User: The target is a DUF2116 family Zn-ribbon domain-containing protein from Bacteroidota: MKTKCKICSKIVKGRSDKKFCSSRCKNYYHVNLRKVTTKATAAIDEMLHRNRSILLECLGKSTFQKKIKRTVLEKKNFKFQYHTHSLKNKQGKRYYWVYDFGWMPFSDDYVLVVQQR

The starting minibinder is: GKKKYRLIIEAEFERDKDGDLALFITIYVYDEDGEFEAEIQFSFYYDEKYDDKDDYIEKGIAISLANLDDALRFLGLL

Predicted structure:
């Protein structure tokens, strides 16, 4: 059975349930599924992209984590409620992620800003 | 460590605290002894006018699983 790749439309050879012509297209699909499936949520996507830019600005590309005052994010109008996913570890610490950047309530007036390695 | 985990996956449509409707995919991670290791929750904002729930569940689960290894690696579980 011949099917078309969900990303590039090239013919996919192999099993009938194979959806992608290459691992590159498979990875693109998984990274960008929100764009493919939720175009009507563009305003939320814009807030997520802005949040990511703020975290990147605070952290920098070469630093994997940094403790900053929560007011730094507040003054940049960071939208704390908008994230792509969250993680809770067994110590109960919750990280909120915006794609490849994240933050964690550290204590008091501080947050930990992190990025994916 | 040994990279064998038991996963429990839940999918639920709910409104967040601001009233925005989203699909939440929650993955609970347990070790071989049944001890809790982590909870990973993905959120996918949903528009009732334009989005199909069954399609969202299918794709939300797929995206969540495709990104699980990065989450586990960050947590030191891989």
């Amino acid at each position: 059975m011949k099917t078309k790749c969900k990303i590039c439309s090239k013919i996919v050879k192999g099993r009938s349930d194979k959806k992608f012509c290459s691992s590159r297209c498979k990875n693109y699909y998984h990274v960008n599924l929100r764009k493919v499936t939720t175009k009507a949520t563009a305003a939320i996507d814009e807030m997520l992209h802005r949040n990511r830019s703020i975290l990147l600005e605070c952290l920098g590309k070469s630093t994997f984590q940094k403790k900053i005052k929560r007011t730094v994010l507040e003054k940049k109008n960071f939208k704390f409620q908008y994230h792509t996913h969250s993680l809770k570890n067994k110590q109960g610490k919750r990280y909120y992620w915006v794609y490849d950047f994240g933050w964690m309530p550290f204590s008091d007036d501080y947050v930990l800003v992190v990025q994916q390695r | 460590g040994k990279k064998k985990y038991r996963l429990i996956i839940e999918a639920e449509f709910e409104r967040d605290k601001d009233g925005d409707l989203a699909l939440f995919i929650t993955i609970y991670v347990y070790d071989e002894d049944g001890e809790f290791e982590a909870e990973i929750q993905f959120s996918f904002y949903y528009d009732e006018k334009y989005d199909d729930k069954d399609d969202y569940i299918e794709k939300g689960i797929a995206i969540s699983l495709a990104n699980l290894d990065d989450a586990l690696r960050f947590l030191g579980l891989l």

How does it sit?

Advisor: Its third strand pairs with a target strand, with binder Glu37, Glu39, Gln41 and Ser43 making backbone hydrogen bonds to target Lys90, Lys88, Ser86 and Thr84. From the binder's helix, Phe74 rests against target Leu87, Tyr95, Trp97 and Val114. All structures and binding effects here are predictions, not experimental results.

User: What does mutating binder Glu37 to Tyr do?

Advisor: The variant scores far below the start. Tyrosine cannot keep glutamate's salt bridge to target Lys90, which may secure this end of the strand, and no reliable pose emerges. The start remains the baseline, the design each variant builds on.

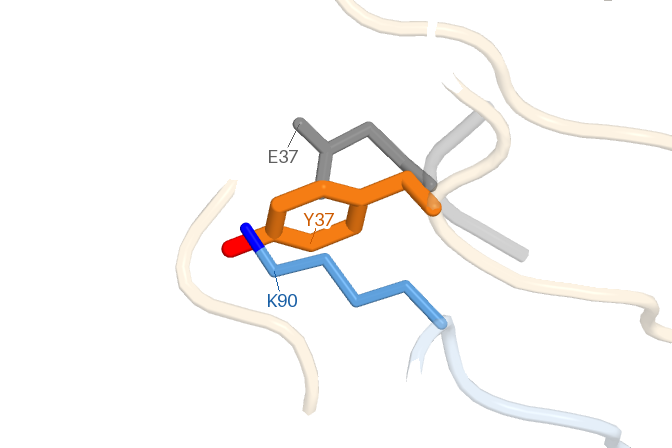
Glu37 to Tyr is overlaid on the earlier pose near target Lys90, with the old side chain gray, the new orange and the target's residues blue. Here and below, any dashes link polar atoms that lie close in one sampled model; the description keeps to bonds found in a majority of the models.

User: And Ser43 to Ile with Tyr56 to Leu?

Advisor: The predicted effect is strongly negative, so neither is kept. Ser43 hydrogen-bonds to the backbone of target His83 and Thr84, while Tyr56, in the helix, grazes target Thr37. The variant cannot be placed confidently, and either mutation could be responsible.

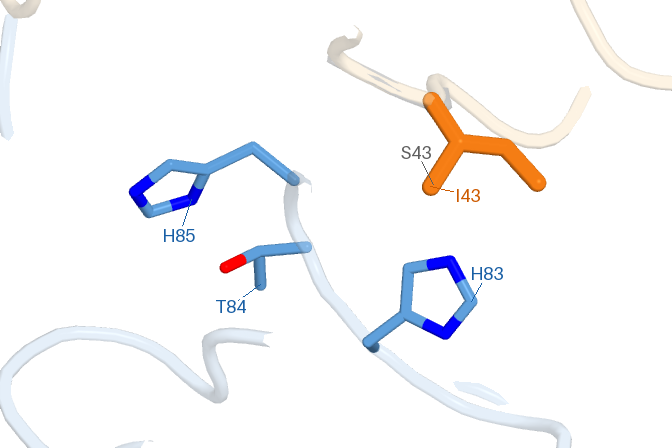
Ser43 to Ile is overlaid on the earlier pose beside target His83, Thr84 and His85.

User: What about Asp18 to Asn?

Advisor: This variant is much more likely to bind, by the model, and becomes the baseline. The loop residue moves its hydrogen bond and packing from target Gln81 to Tyr82. A neutral amide may fit better beside binder Asp20, which already bonds to that tyrosine.

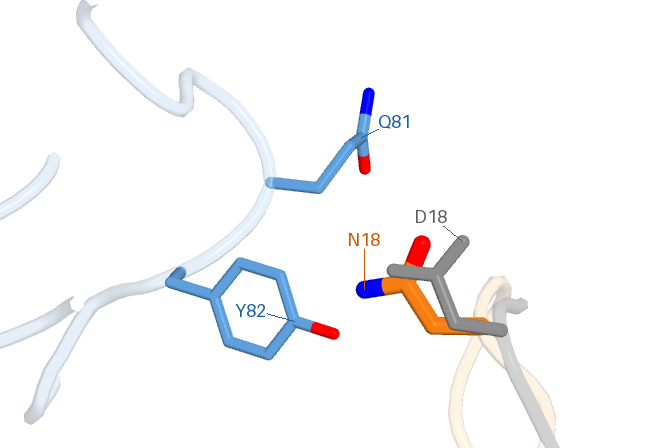
Asp18 to Asn appears near target Gln81 and Tyr82, with the old binder overlaid on the new pose.

User: Lys17 to Val with Tyr56 to Leu?

Advisor: The pair is computed to be highly unfavorable and is dropped. In the baseline, loop residue Lys17 only brushes target Gln81, whereas Tyr56 lies against target Leu33 and Arg34. The variant has no dependable pose to compare.

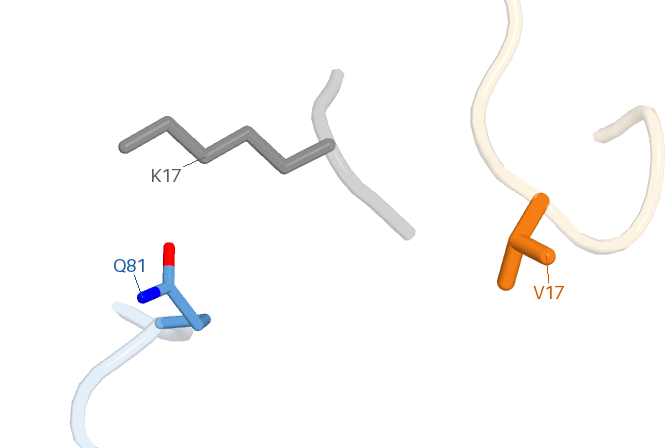
Lys17 to Val is overlaid on the earlier pose near target Gln81.

User: And Lys17 to Val alone?

Advisor: It scores level with the baseline, so Lys17 stays. Valine sits closer against target Gln81 without benefit. This points to Tyr56 to Leu as the damaging half of the previous pair.

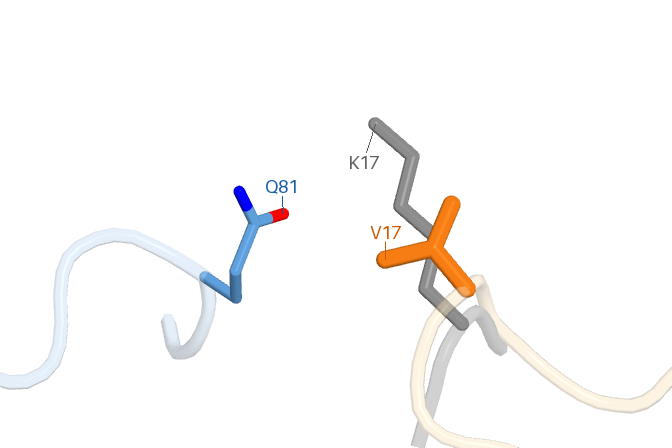
Lys17 to Val is shown beside target Gln81.

User: What about Tyr56 to Trp?

Advisor: It scores far below the baseline and is discarded. Tryptophan finds no lasting contact, the binder shifts, and Asp20 loses its hydrogen bond to target Tyr82. Tyrosine's size and shape seem to suit target Leu33 and Arg34 better than either a larger ring or leucine.

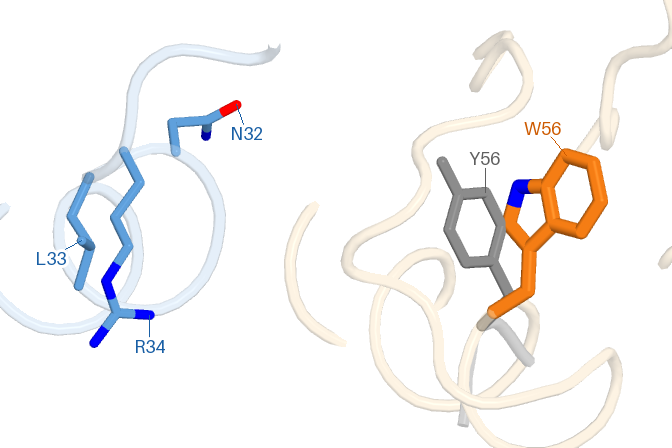
Tyr56 to Trp is shown with target Asn32, Leu33 and Arg34.

User: Asp51 to Glu?

Advisor: The predicted effect is positive, making this the baseline. Aspartate in this loop touches target Arg34 and hydrogen-bonds to the Lys35 backbone. Glutamate keeps both, adding packing against target Lys35 and a bond to the Val36 backbone, plausibly through its longer reach.

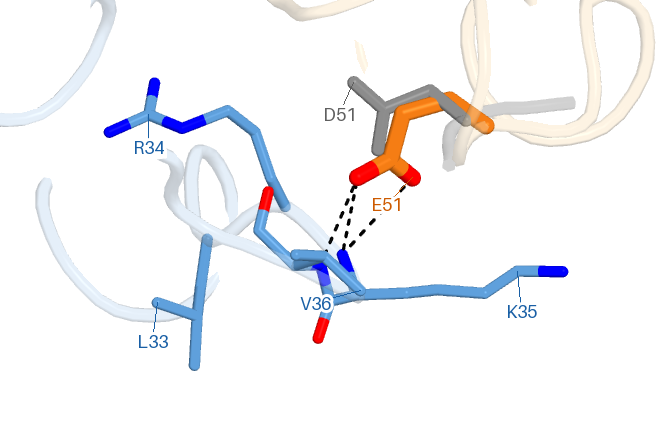
Asp51 to Glu is shown with target Arg34, Lys35 and Val36.

User: Glu37 to Gln with Phe44 to His?

Advisor: This variant is less likely to bind, by the model, and is not kept. Gln37 preserves the backbone bond to target Lys90 but loses the salt bridge. Binder position 44 only skims the target either way, and the pose shifts. The lost charge is a plausible cause, though it is not isolated.

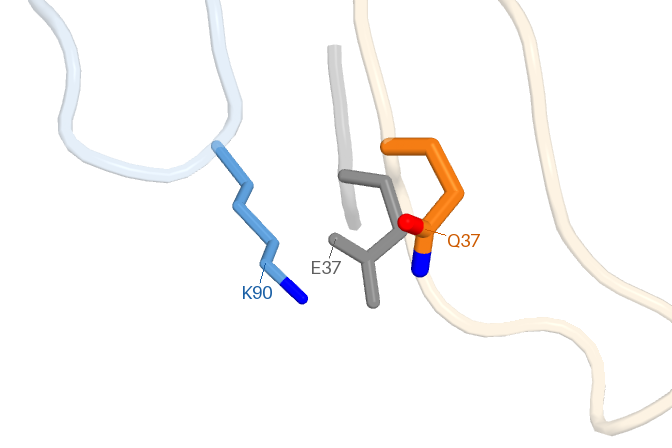
Glu37 to Gln is shown beside target Lys90.

User: What does Glu51 to Pro do?

Advisor: It is computed to be unfavorable, so Glu51 stays. Proline has no polar side chain for bonding to the backbone of target Lys35 and Val36, and it makes no consistent contact.

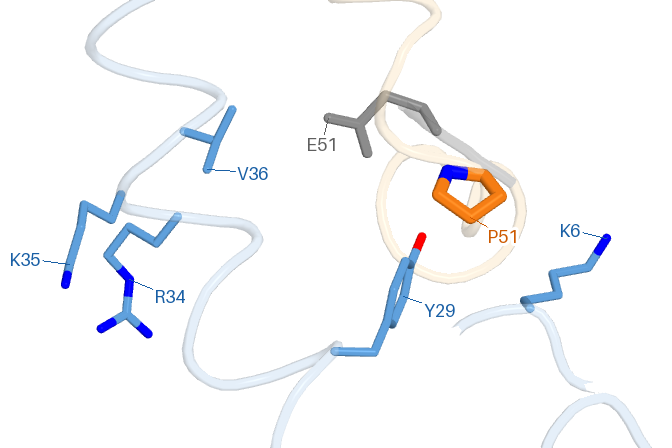
Glu51 to Pro is shown with target Arg34, Lys35 and Val36.

User: Asp20 to Asn?

Advisor: The predicted effect is neutral, and Asp20 remains. On the second strand, either residue touches target Ile44 and hydrogen-bonds to target Tyr82, suggesting that the charge is dispensable.

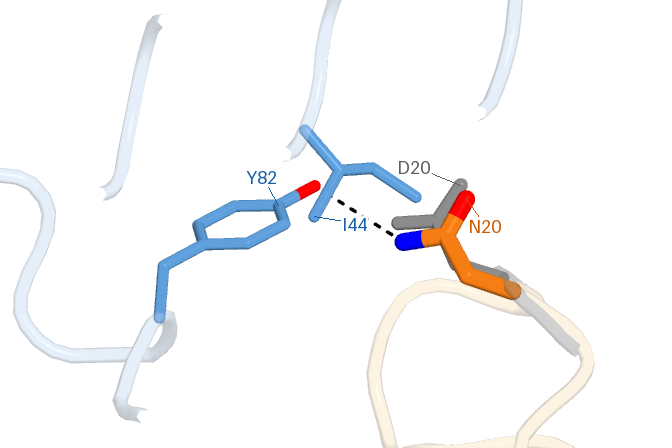
Asp20 to Asn is shown with target Ile44 and Tyr82.

User: How about Gln41 to Glu?

Advisor: It scores far below the baseline and is dropped. The backbone bond to target Ser86 survives, but the binder shifts, and its Asp47 and Tyr50 leave target Thr38. Repulsion from nearby binder Glu39 is possible, but the local contacts don't explain the loss.

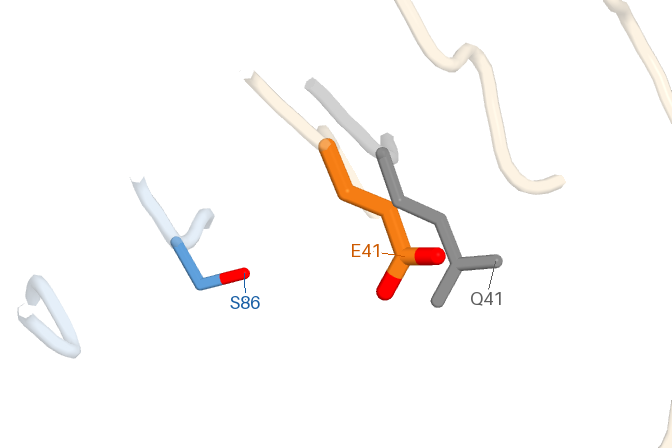
Gln41 to Glu is shown beside target Ser86.

User: Ile40 to Leu with Asp70 to Phe?

Advisor: The predicted effect is strongly negative, and the baseline stands. Leu40 still meets target Leu87. In the helix, Phe70 touches target Gln116 as aspartate does, but forfeits a salt bridge to target Arg24. The pose moves and Asn18 loses its contacts, though neither mutation can be blamed alone.

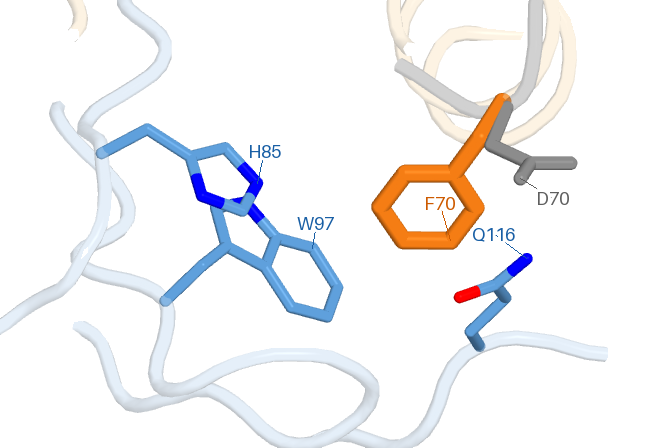
Asp70 to Phe appears near target His85, Trp97 and Gln116, with the old binder overlaid on the new pose.

User: What about returning Asn18 to Asp?

Advisor: The reversal is computed to be unfavorable, so Asn18 stays. Aspartate loses the hydrogen bond to target Tyr82 and only grazes that residue and Gln81, supporting a preference for the amide.

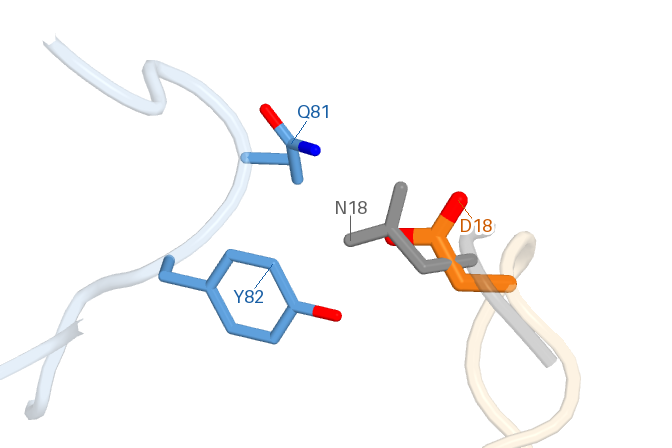
Asn18 to Asp is shown with target Gln81 and Tyr82.

User: Phe42 to Tyr?

Advisor: It scores about the same as the baseline and is not adopted. This strand residue keeps its contact with target His85 and adds target His30, while binder Ile63 leaves target Tyr28 and Val31. The gains and losses may cancel.

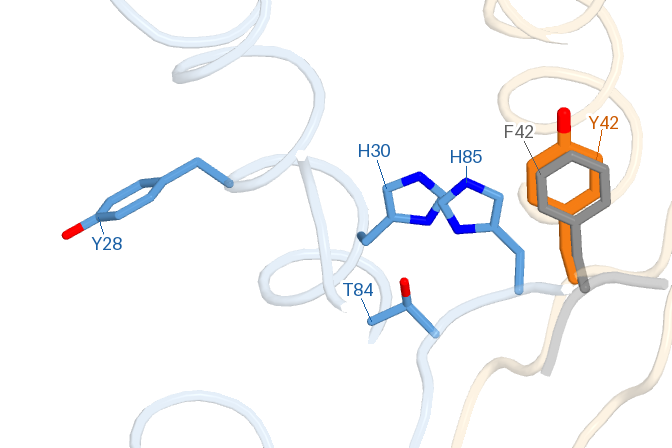
Phe42 to Tyr is shown with target Tyr28, His30 and His85.

User: Gln41 to Glu with Ala71 to Asp?

Advisor: By the model, this variant is much less likely to bind, and it is set aside. Glu41 keeps its backbone bond. Asp71 gains a hydrogen bond to target His85 but puts a charge against hydrophobic target Leu87, and the pose shifts. Glu41 alone is already very unfavorable, so Asp71's share is unclear.

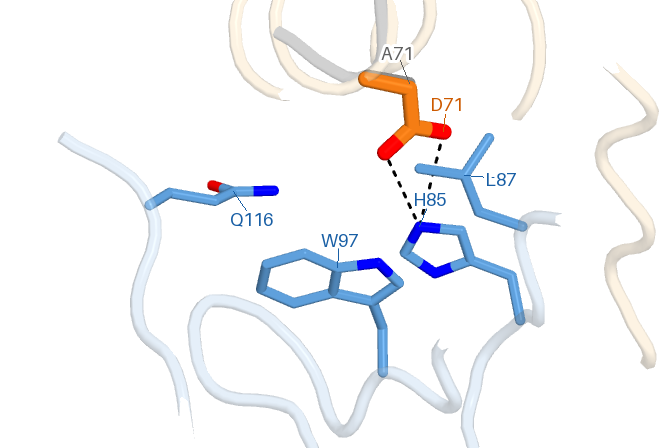
Ala71 to Asp is shown with target His85, Leu87 and Trp97.

User: Phe42 to His with Ser43 to Ile?

Advisor: The pair scores above the baseline and replaces it. His42 stays against target His85. Ile43 keeps the backbone bond to target Thr84 and adds contact with target His83, and its branched side chain generally suits strands. Binder Phe44, Tyr56 and Lys59 also regain target Leu33. Neither mutation earns sole credit, but Ile43's earlier poor showing may reflect the accompanying Leu56.

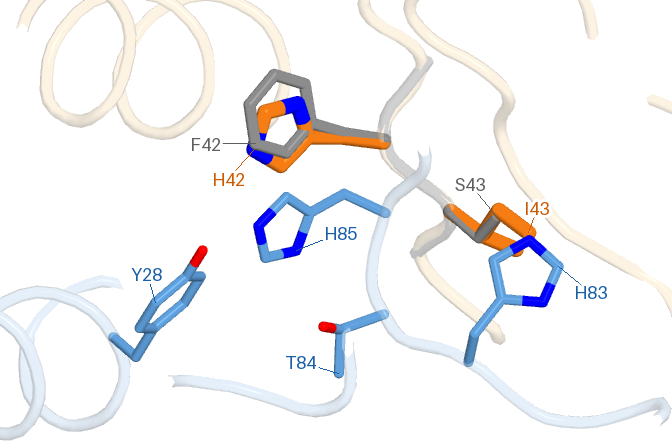
Phe42 to His and Ser43 to Ile are shown with target His83, Thr84 and His85.

User: Which design is best overall?

Advisor: The one carrying Asn18, His42, Ile43 and Glu51 scores far above the start and has a confidently predicted interface: GKKKYRLIIEAEFERDKNGDLALFITIYVYDEDGEFEAEIQHIFYYDEKYEDKDDYIEKGIAISLANLDDALRFLGLL

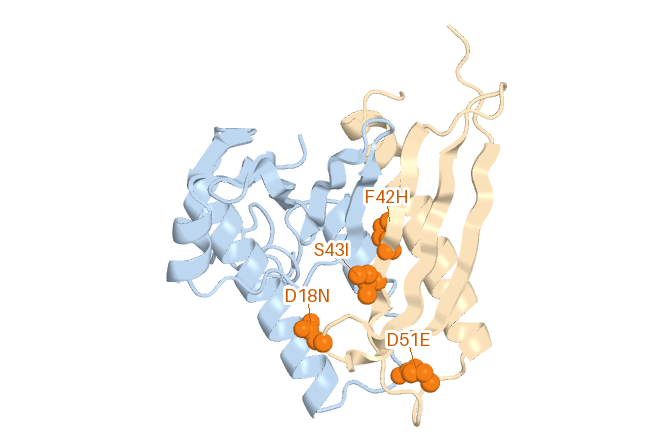
The whole complex shows the target in pale blue and the binder in pale orange, with mutated side chains as orange spheres.

User: What does this target want from a binder?

Advisor: The predictions favor a strand paired along target Thr84 to Lys90, with an acidic Glu37 facing Lys90, a neutral Gln41, and His42 together with Ile43. Hydrophobic binder residues Ile40, Ala71, Phe74 and Leu75 cover target Leu87. Target Tyr82 is best met by an amide at binder position 18 and either Asp or Asn at 20. The target loop from Leu33 to Val36 suits the reach of Glu51 and the ring of Tyr56.

The predictions argue against removing the charge at binder position 37, placing an acid at 18 or 41, putting proline at 51, or exchanging Tyr56 for Leu or Trp.